The site on this penicillin-insensitive murein endopeptidase from Massilia poses a problem of mixed chemistry. Leucines and tyrosines on a helix and its neighboring loops lie among arginines, glutamines and histidines. A binder has to cover the greasy parts without stranding polar groups away from water.

Target sequence: MTASPQDNRGFFVLPQRYEGGGYYTYGMPGQGQGQYAHPRMITLLLLVGYQWSQLDRRKFGVGNISLANGAEFKPHRSHRDGLQVDVRTIRKDGREIGCSIDDPQYDQAATAVLIGLFLRHPYVQGIIFNDTSITGVRPSRGHDDHFHVGLA

Starting design, a helical minibinder of 66 residues: SKEEAEKEYEKKAKALEELFSEIVKKHPNSPAVLEALKIASEPSEPSYREPAKKALEEFRKRRAAQ

This is the structural model for those sequences.
Amino acid sequence: MTASPQDNRGFFVLPQRYEGGGYYTYGMPGQGQGQYAHPRMITLLLLVGYQWSQLDRRKFGVGNISLANGAEFKPHRSHRDGLQVDVRTIRKDGREIGCSIDDPQYDQAATAVLIGLFLRHPYVQGIIFNDTSITGVRPSRGHDDHFHVGLA
Amino acid sequence: SKEEAEKEYEKKAKALEELFSEIVKKHPNSPAVLEALKIASEPSEPSYREPAKKALEEFRKRRAAQ
Repeated sequence: MTASPQDNRGFFVLPQRYEGGGYYTYGMPGQGQGQYAHPRMITLLLLVGYQWSQLDRRKFGVGNISLANGAEFKPHRSHRDGLQVDVRTIRKDGREIGCSIDDPQYDQAATAVLIGLFLRHPYVQGIIFNDTSITGVRPSRGHDDHFHVGLA
Repeated sequence: SKEEAEKEYEKKAKALEELFSEIVKKHPNSPAVLEALKIASEPSEPSYREPAKKALEEFRKRRAAQ
């Protein structure tokens, strides 16, 4: 793979799925174009990805972060500073597709473990997710099939 | 205090260094891990930069020894 593109902020595209890593990538636009990230976010995802891979064979889905140069990322209001990321819930069947908290395949326990990994890392300010049975999250409309991790 | 803040920083940096070292051991030939370490070593990442730099050096040494 060629070197990751760097934008006018000096941000890089999140390294995409890699062997032995704990995450896969999804979202529009594809090919990492929606995943320009502050180095702090890339580091977080590397570290959580590793920790998760030691606990579970399934991979978690990393979605939108920001567009190149912090361009407006409709319909997202926030996803411009490279410090916000969407992460899919874990499915019981392990398929790498979306899963609402209302779906029978939603694995609440595994998703809670993953959220806990994020919450323990430096810079994490908060997690938005609509399964309020999980400690440390705050609900907000539109967060049934993914949680949102915000960094300082 | 200034001393307390410096000791806390050093403890966090050491813990991160150990975690990064384990990632390098697990994925010694991964191009994706190499790229991620390069990014985490950028000057704009003060909490990760120094431990990530050490891990990047370790990664490169392992590759060179092959």

All structures and outcomes here come from computer models, and none has been checked by experiment. Each mutant of the binder is compared with the parent, the best design up to that point.

## Mutant 1: F20D

What does F20D do in the binder's first helix?

Prediction: The mutant binds more weakly. Phe20 rests against target Thr43 and Leu47, whereas with aspartate the model finds no reliable binding arrangement. A small, charged group is probably a poor substitute for a ring on this largely nonpolar patch.

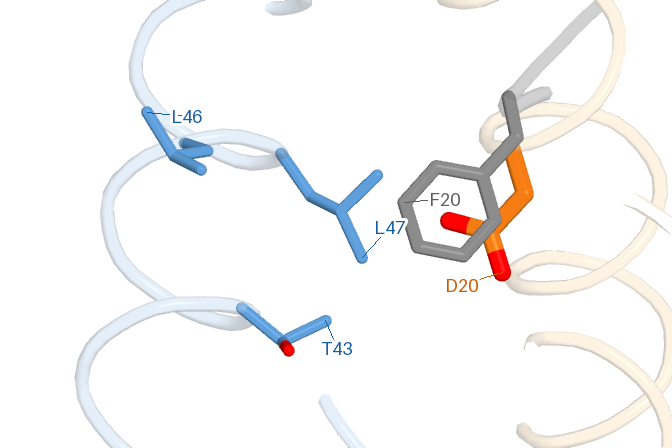
F20D beside target Thr43, Leu46 and Leu47, with the old side chain gray, the new one orange and target residues blue. Throughout, dashed lines are the polar contacts of just the one model drawn; a bond that most other predictions lack is treated as absent in the text.

## Mutant 2: E45D

How does E45D, a shorter acid in a binder loop, fare?

Prediction: Binding is about the same. Aspartate gives up the glutamate's packing against target Arg40 but keeps the salt bridge, suggesting that charge matters more than length. Binder His27 also picks up target Gln54. The parent stays.

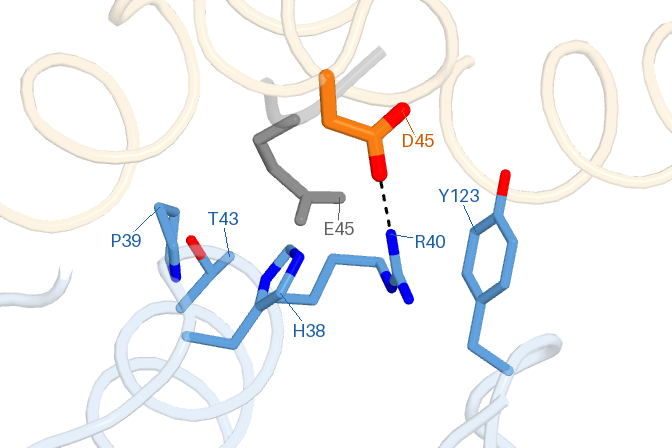
E45D near target Pro39, Arg40 and Tyr123.

## Mutant 3: L19Y

What follows from L19Y in the first helix?

Prediction: This mutant binds far more tightly and becomes the parent. Leu19 lies on target Leu47 and Tyr50, while tyrosine settles against target Arg120, His121 and Pro122. Its broad ring plausibly suits the flat faces of these residues. Binder Ile23 also gains contact with target Gln51.

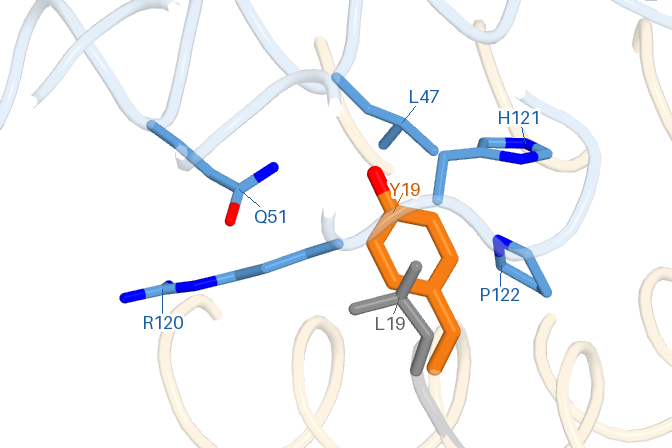
L19Y with target Leu47, Arg120, His121 and Pro122, the old binder overlaid on the new pose.

## Mutant 4: A32V/E35M

How does the second helix take A32V/E35M?

Prediction: The pair binds more tightly, and both mutations are carried forward. Valine keeps the alanine's contacts with target Tyr18 and Tyr50 and adds Leu46. Methionine, like the glutamate before it, touches target Met1. Extra nonpolar packing may explain the gain, but neither mutation can be credited alone.

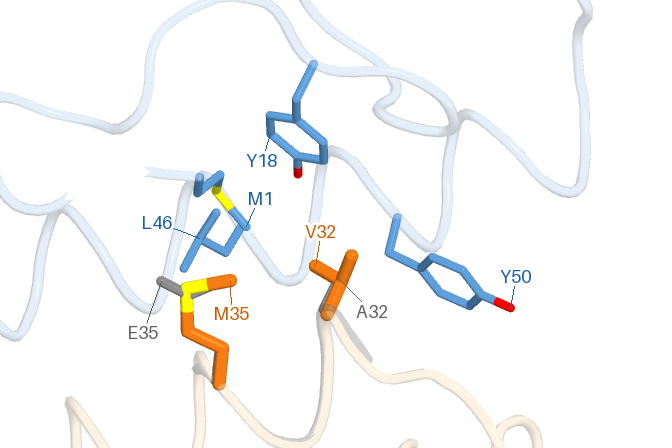
A32V/E35M among target Met1, Tyr18, Leu46 and Tyr50.

## Mutant 5: A15G/I23A

What happens with A15G/I23A, which trims the first helix?

Prediction: Binding is weaker. Ala15 sits on target Pro122 and Ile23 on target Leu47 and Gln51; their replacements only graze Pro122 and Leu47, respectively. Lost packing is a likely cause, and glycine may also loosen the helix, but the two effects are not separated.

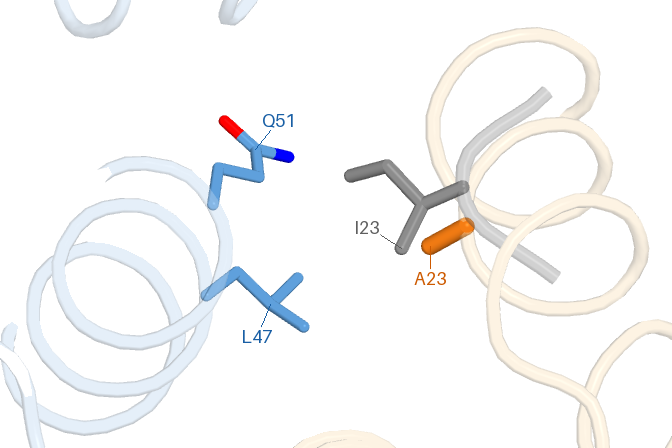
I23A, from the double mutant, with target Leu47 and Gln51.

## Mutant 6: I23S

What is the effect of I23S alone?

Prediction: It binds more weakly than the parent. Serine scarcely reaches target Leu47 and Gln51, which isoleucine covers. Binder Tyr19 gains a hydrogen bond to Gln51, apparently too little to offset the lost nonpolar bulk.

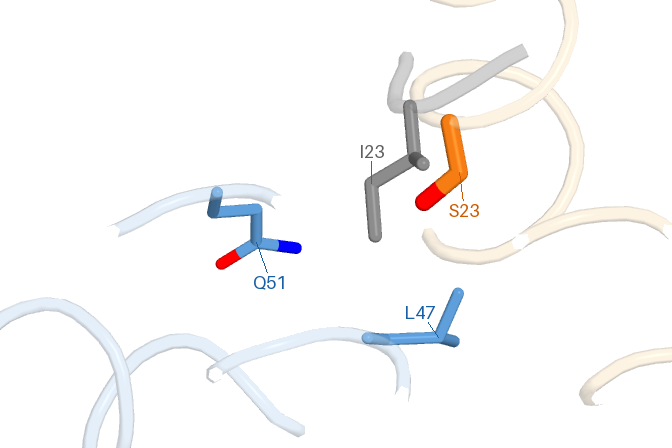
I23S with target Leu47 and Gln51.

## Mutant 7: M35L

Does M35L in the second helix alter binding?

Prediction: There is little change, so methionine stays. Leucine lies against target Leu46 instead of target Met1, seemingly trading one greasy contact for a comparable one.

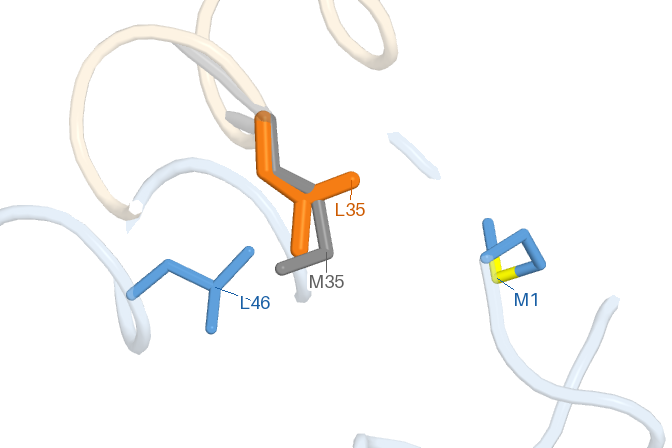
M35L with target Met1 and Leu46.

## Mutant 8: I23L

How does I23L, a swap between isomers, compare?

Prediction: The mutant binds about as tightly as the parent. Leucine still covers target Leu47 and Gln51, so branching seems secondary to bulk. Binder Tyr19 gains a hydrogen bond to Gln51, while binder Phe20 and Val32 lose target Thr43 and Tyr18, respectively. Isoleucine is retained.

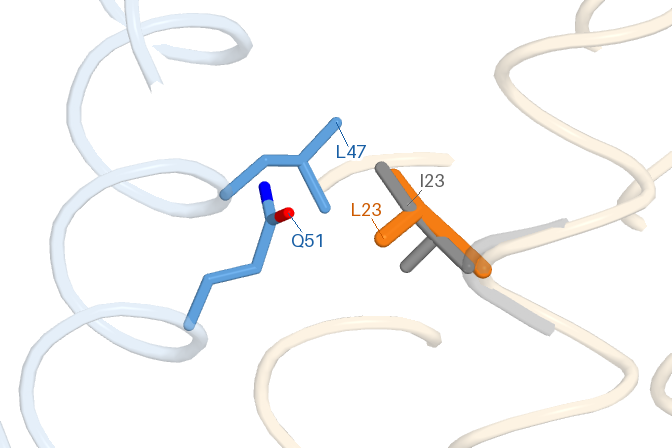
I23L with target Leu47 and Gln51.

## Mutant 9: A15E

What comes of adding a charge to the first helix with A15E?

Prediction: Binding holds steady, and the parent stands. Glutamate touches target Pro122 as alanine does, perhaps through its carbon stem. Binder Met35 leaves target Met1 and binder Glu45 loses its salt bridge to target Arg40, without evident net cost.

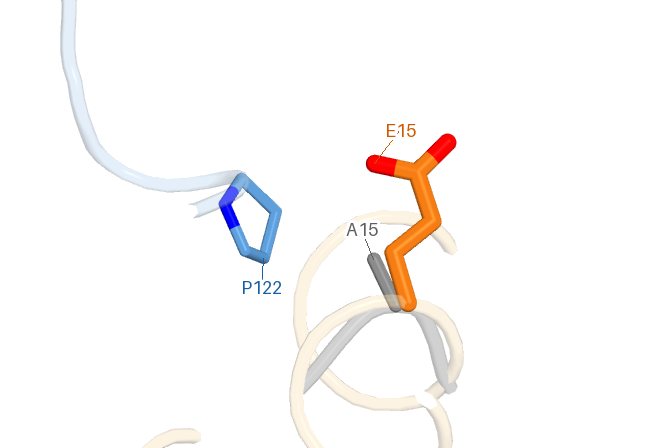
A15E beside target Pro122.

## Mutant 10: Y19L

What does Y19L do in the present parent?

Prediction: Binding is far weaker. Leucine leaves target Arg120, His121 and Pro122 for Leu47, Tyr50 and Gln51, and the binder shifts. Binder Lys12 and Leu16 lose target Tyr123, and binder Ala15 loses Pro122; new contacts with target Tyr50 and Phe12 do not compensate. The tyrosine appears to anchor the first helix against this target loop.

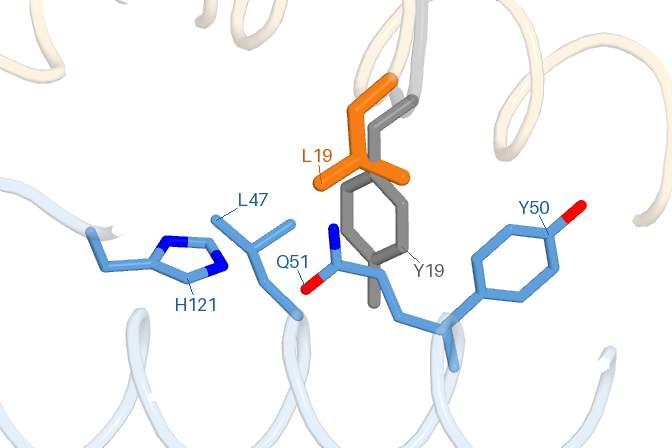
Y19L with target Leu47, Tyr50, Gln51 and His121, the old binder overlaid on the new pose.

## Mutant 11: V33L/A36I

How does V33L/A36I, with larger side chains on the second helix, perform?

Prediction: The double mutant binds more weakly. Val33 fits against target Leu47, but leucine only brushes Leu47 and Tyr50. Ala36 nestles among target Thr43, Leu46 and Leu47, with a backbone hydrogen bond to Thr43; isoleucine loses Thr43 and reaches Tyr50. Despite new hydrogen bonds elsewhere, the added bulk may wedge the helices apart. Either mutation could be responsible.

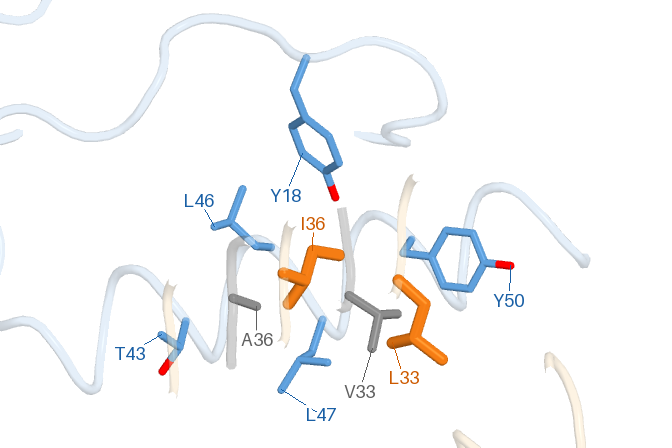
V33L/A36I near target Thr43, Leu46, Leu47 and Tyr50.

## Mutant 12: I23M

What does the flexible side chain of I23M bring?

Prediction: Affinity is much the same, and isoleucine stays. Methionine also covers target Leu47 and Gln51, consistent with a need for nonpolar bulk of no particular shape. The hydrogen bond from binder Tyr19 to Gln51 reappears without clear benefit.

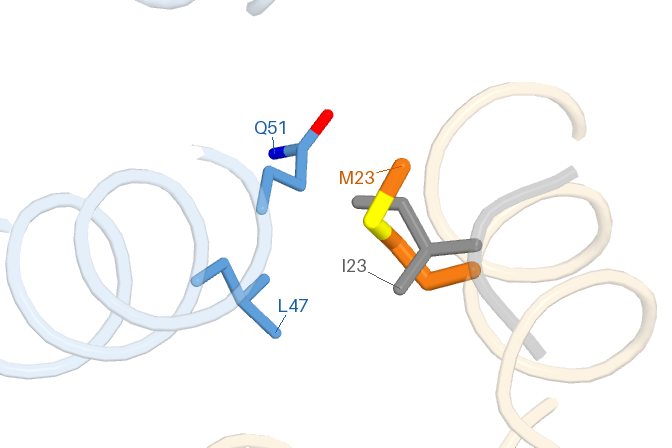
I23M with target Leu47 and Gln51.

## Mutant 13: E22D

Does E22D in the first helix make a difference?

Prediction: Binding is essentially unchanged, as is the parent. Neither acid keeps a lasting contact with the target in this pose, which probably explains the indifference.

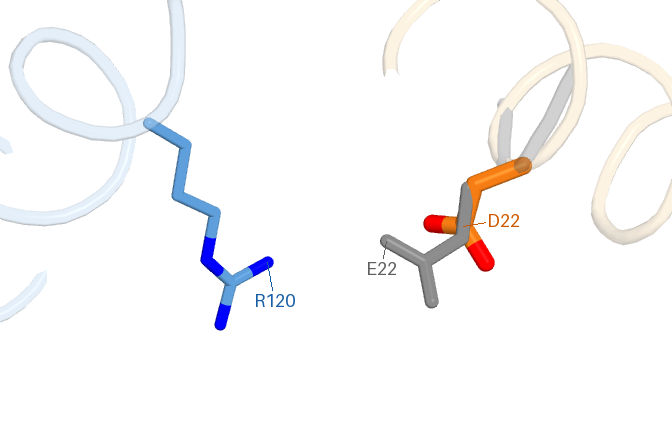
E22D with target Arg120.

## Mutant 14: K12S

What results from K12S, earlier in that helix?

Prediction: The mutant binds about equally well and is not adopted. Serine still touches target Tyr123, so lysine's length and charge seem dispensable. Binder Ser47 loses its hydrogen bond to Tyr123 with no obvious penalty.

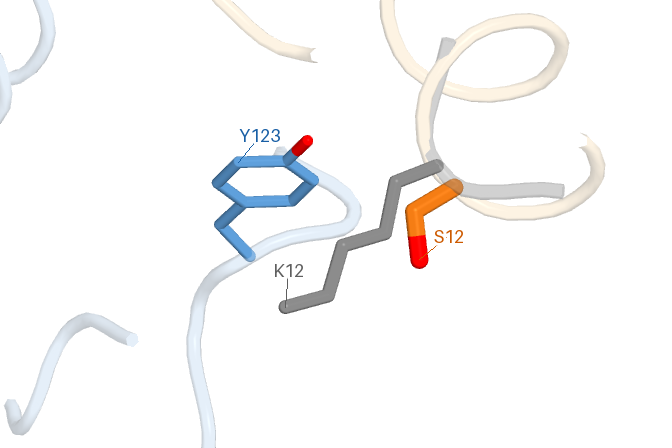
K12S beside target Tyr123.

## Mutant 15: H27F/A36G

What happens when H27F/A36G alters a loop and the second helix together?

Prediction: Binding becomes far weaker. The binder takes a different pose, with Phe27 on target His38 and Pro39, whereas His27 lies on target Tyr50. Gly36 makes only glancing contact with target Thr43 and Leu46, lacking the alanine's snug fit and backbone hydrogen bond. With two mutations and a new pose, the cause is uncertain.

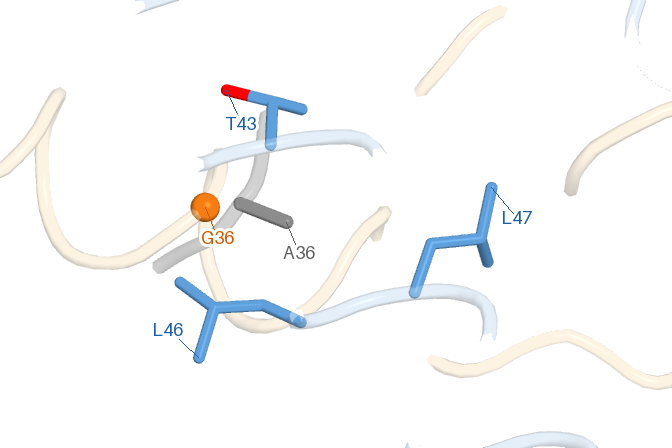
A36G, from the double mutant, with target Thr43, Leu46 and Leu47.

## Mutant 16: L16I

How does the first helix respond to L16I?

Prediction: No clear difference in binding emerges, so leucine remains. Isoleucine keeps target Pro122 and Tyr123 and adds His121. Either nonpolar shape seems adequate against these rings.

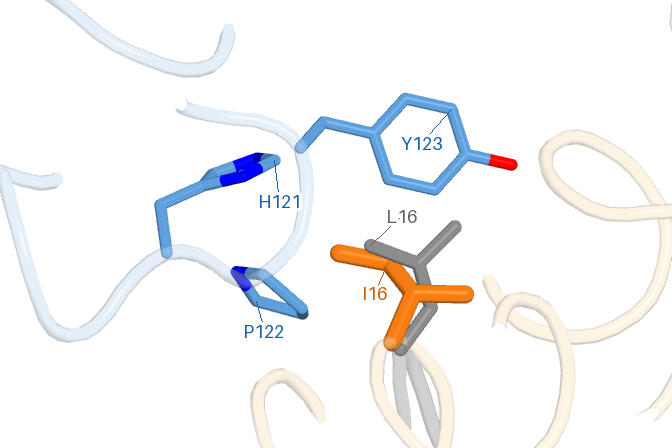
L16I with target His121, Pro122 and Tyr123.

## Mutant 17: I39L

And I39L, on the second helix?

Prediction: Binding stays about level, and isoleucine is kept. Both isomers rest on target Pro39 and Ile42, which likely accept either greasy shape. Target Thr43 loses its contact with binder Phe20 and its hydrogen bond with the backbone of binder Ala40, to little effect.

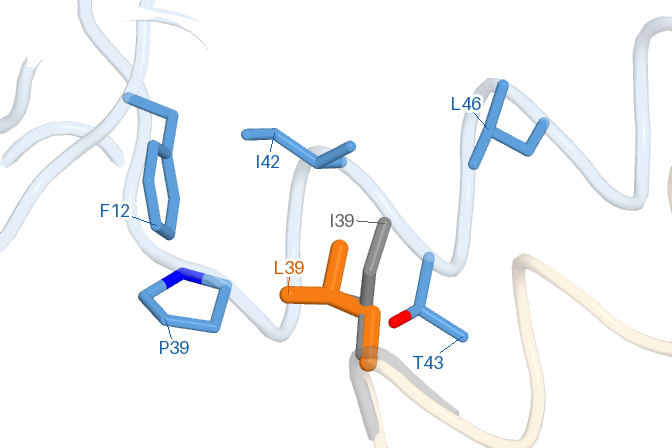
I39L near target Phe12, Pro39, Ile42 and Thr43.

## Mutant 18: A36M

What does A36M do on its own?

Prediction: The mutant binds far more weakly. Methionine touches target Thr43 and Leu47 but loses Leu46 and the backbone hydrogen bond to Thr43. Binder Phe20, Ile23 and Val33 also lose contacts, though Tyr19 and Tyr48 gain some. The space seems sized for a methyl group, a reading that also fits the isoleucine and glycine double mutants.

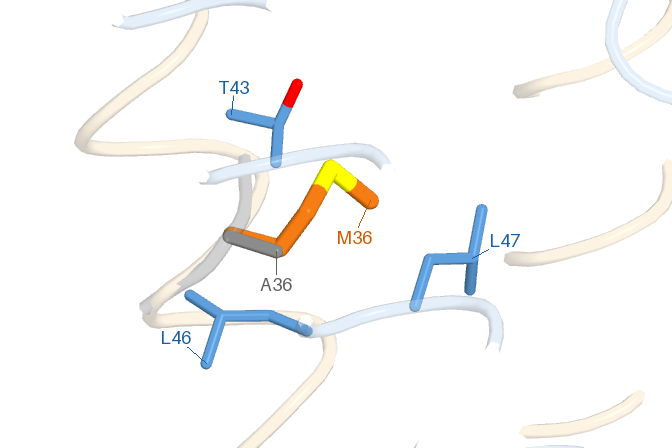
A36M with target Thr43, Leu46 and Leu47.

## Mutant 19: P43D

What is the effect of P43D in a binder loop?

Prediction: It binds more tightly and becomes the parent. Proline rests on target Pro39, whereas aspartate lies against target Arg40 and forms a salt bridge. Binder Glu45 also gains a hydrogen bond to target Tyr123. The charge pairing plausibly outweighs the loss of binder Phe20 and Ala36 interactions with target Thr43, and of binder Ile39 packing on target Ile42.

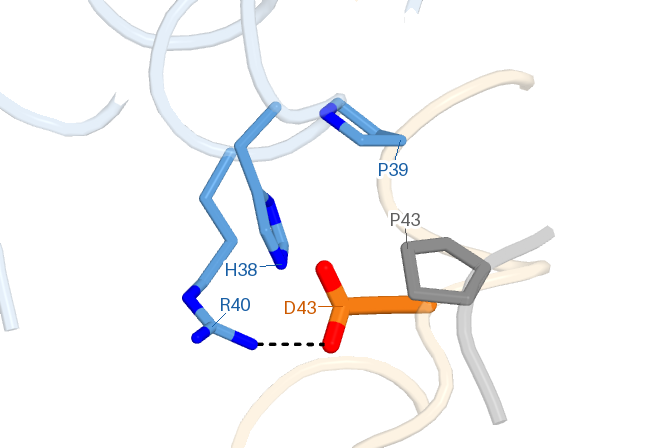
P43D near target His38, Pro39 and Arg40.

## What this target wants

The best design overall carries L19Y/A32V/E35M/P43D. It is predicted to bind far more tightly than the start, with a confidently modelled interface.

Final sequence: SKEEAEKEYEKKAKALEEYFSEIVKKHPNSPVVLMALKIASEDSEPSYREPAKKALEEFRKRRAAQ

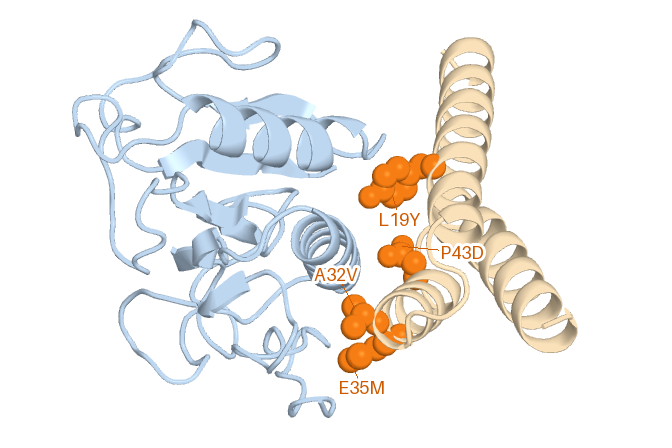
The final complex, with the target pale blue, the binder pale orange and side chains that differ from the start as orange spheres.

The predictions favor tyrosine at binder position 19, against target Arg120, His121 and Pro122, supported by leucine or isoleucine at 16. Over target Leu47, they favor phenylalanine at 20 and a sizeable nonpolar residue at 23, whether isoleucine, leucine or methionine.

On the binder's second helix, they favor alanine at 36, close against target Thr43, Leu46 and Leu47, with nonpolar side chains at 32, 33, 35 and 39. Acids at binder positions 43 and 45 suit target Arg40. Binder positions 12, 15 and 22 tolerate the single substitutions tried.

The models argue against leucine at binder position 19, aspartate at 20, small side chains at 23 and added bulk at 36. Glycine at 15 or 36 also deserves caution, though each appears only in a double mutant.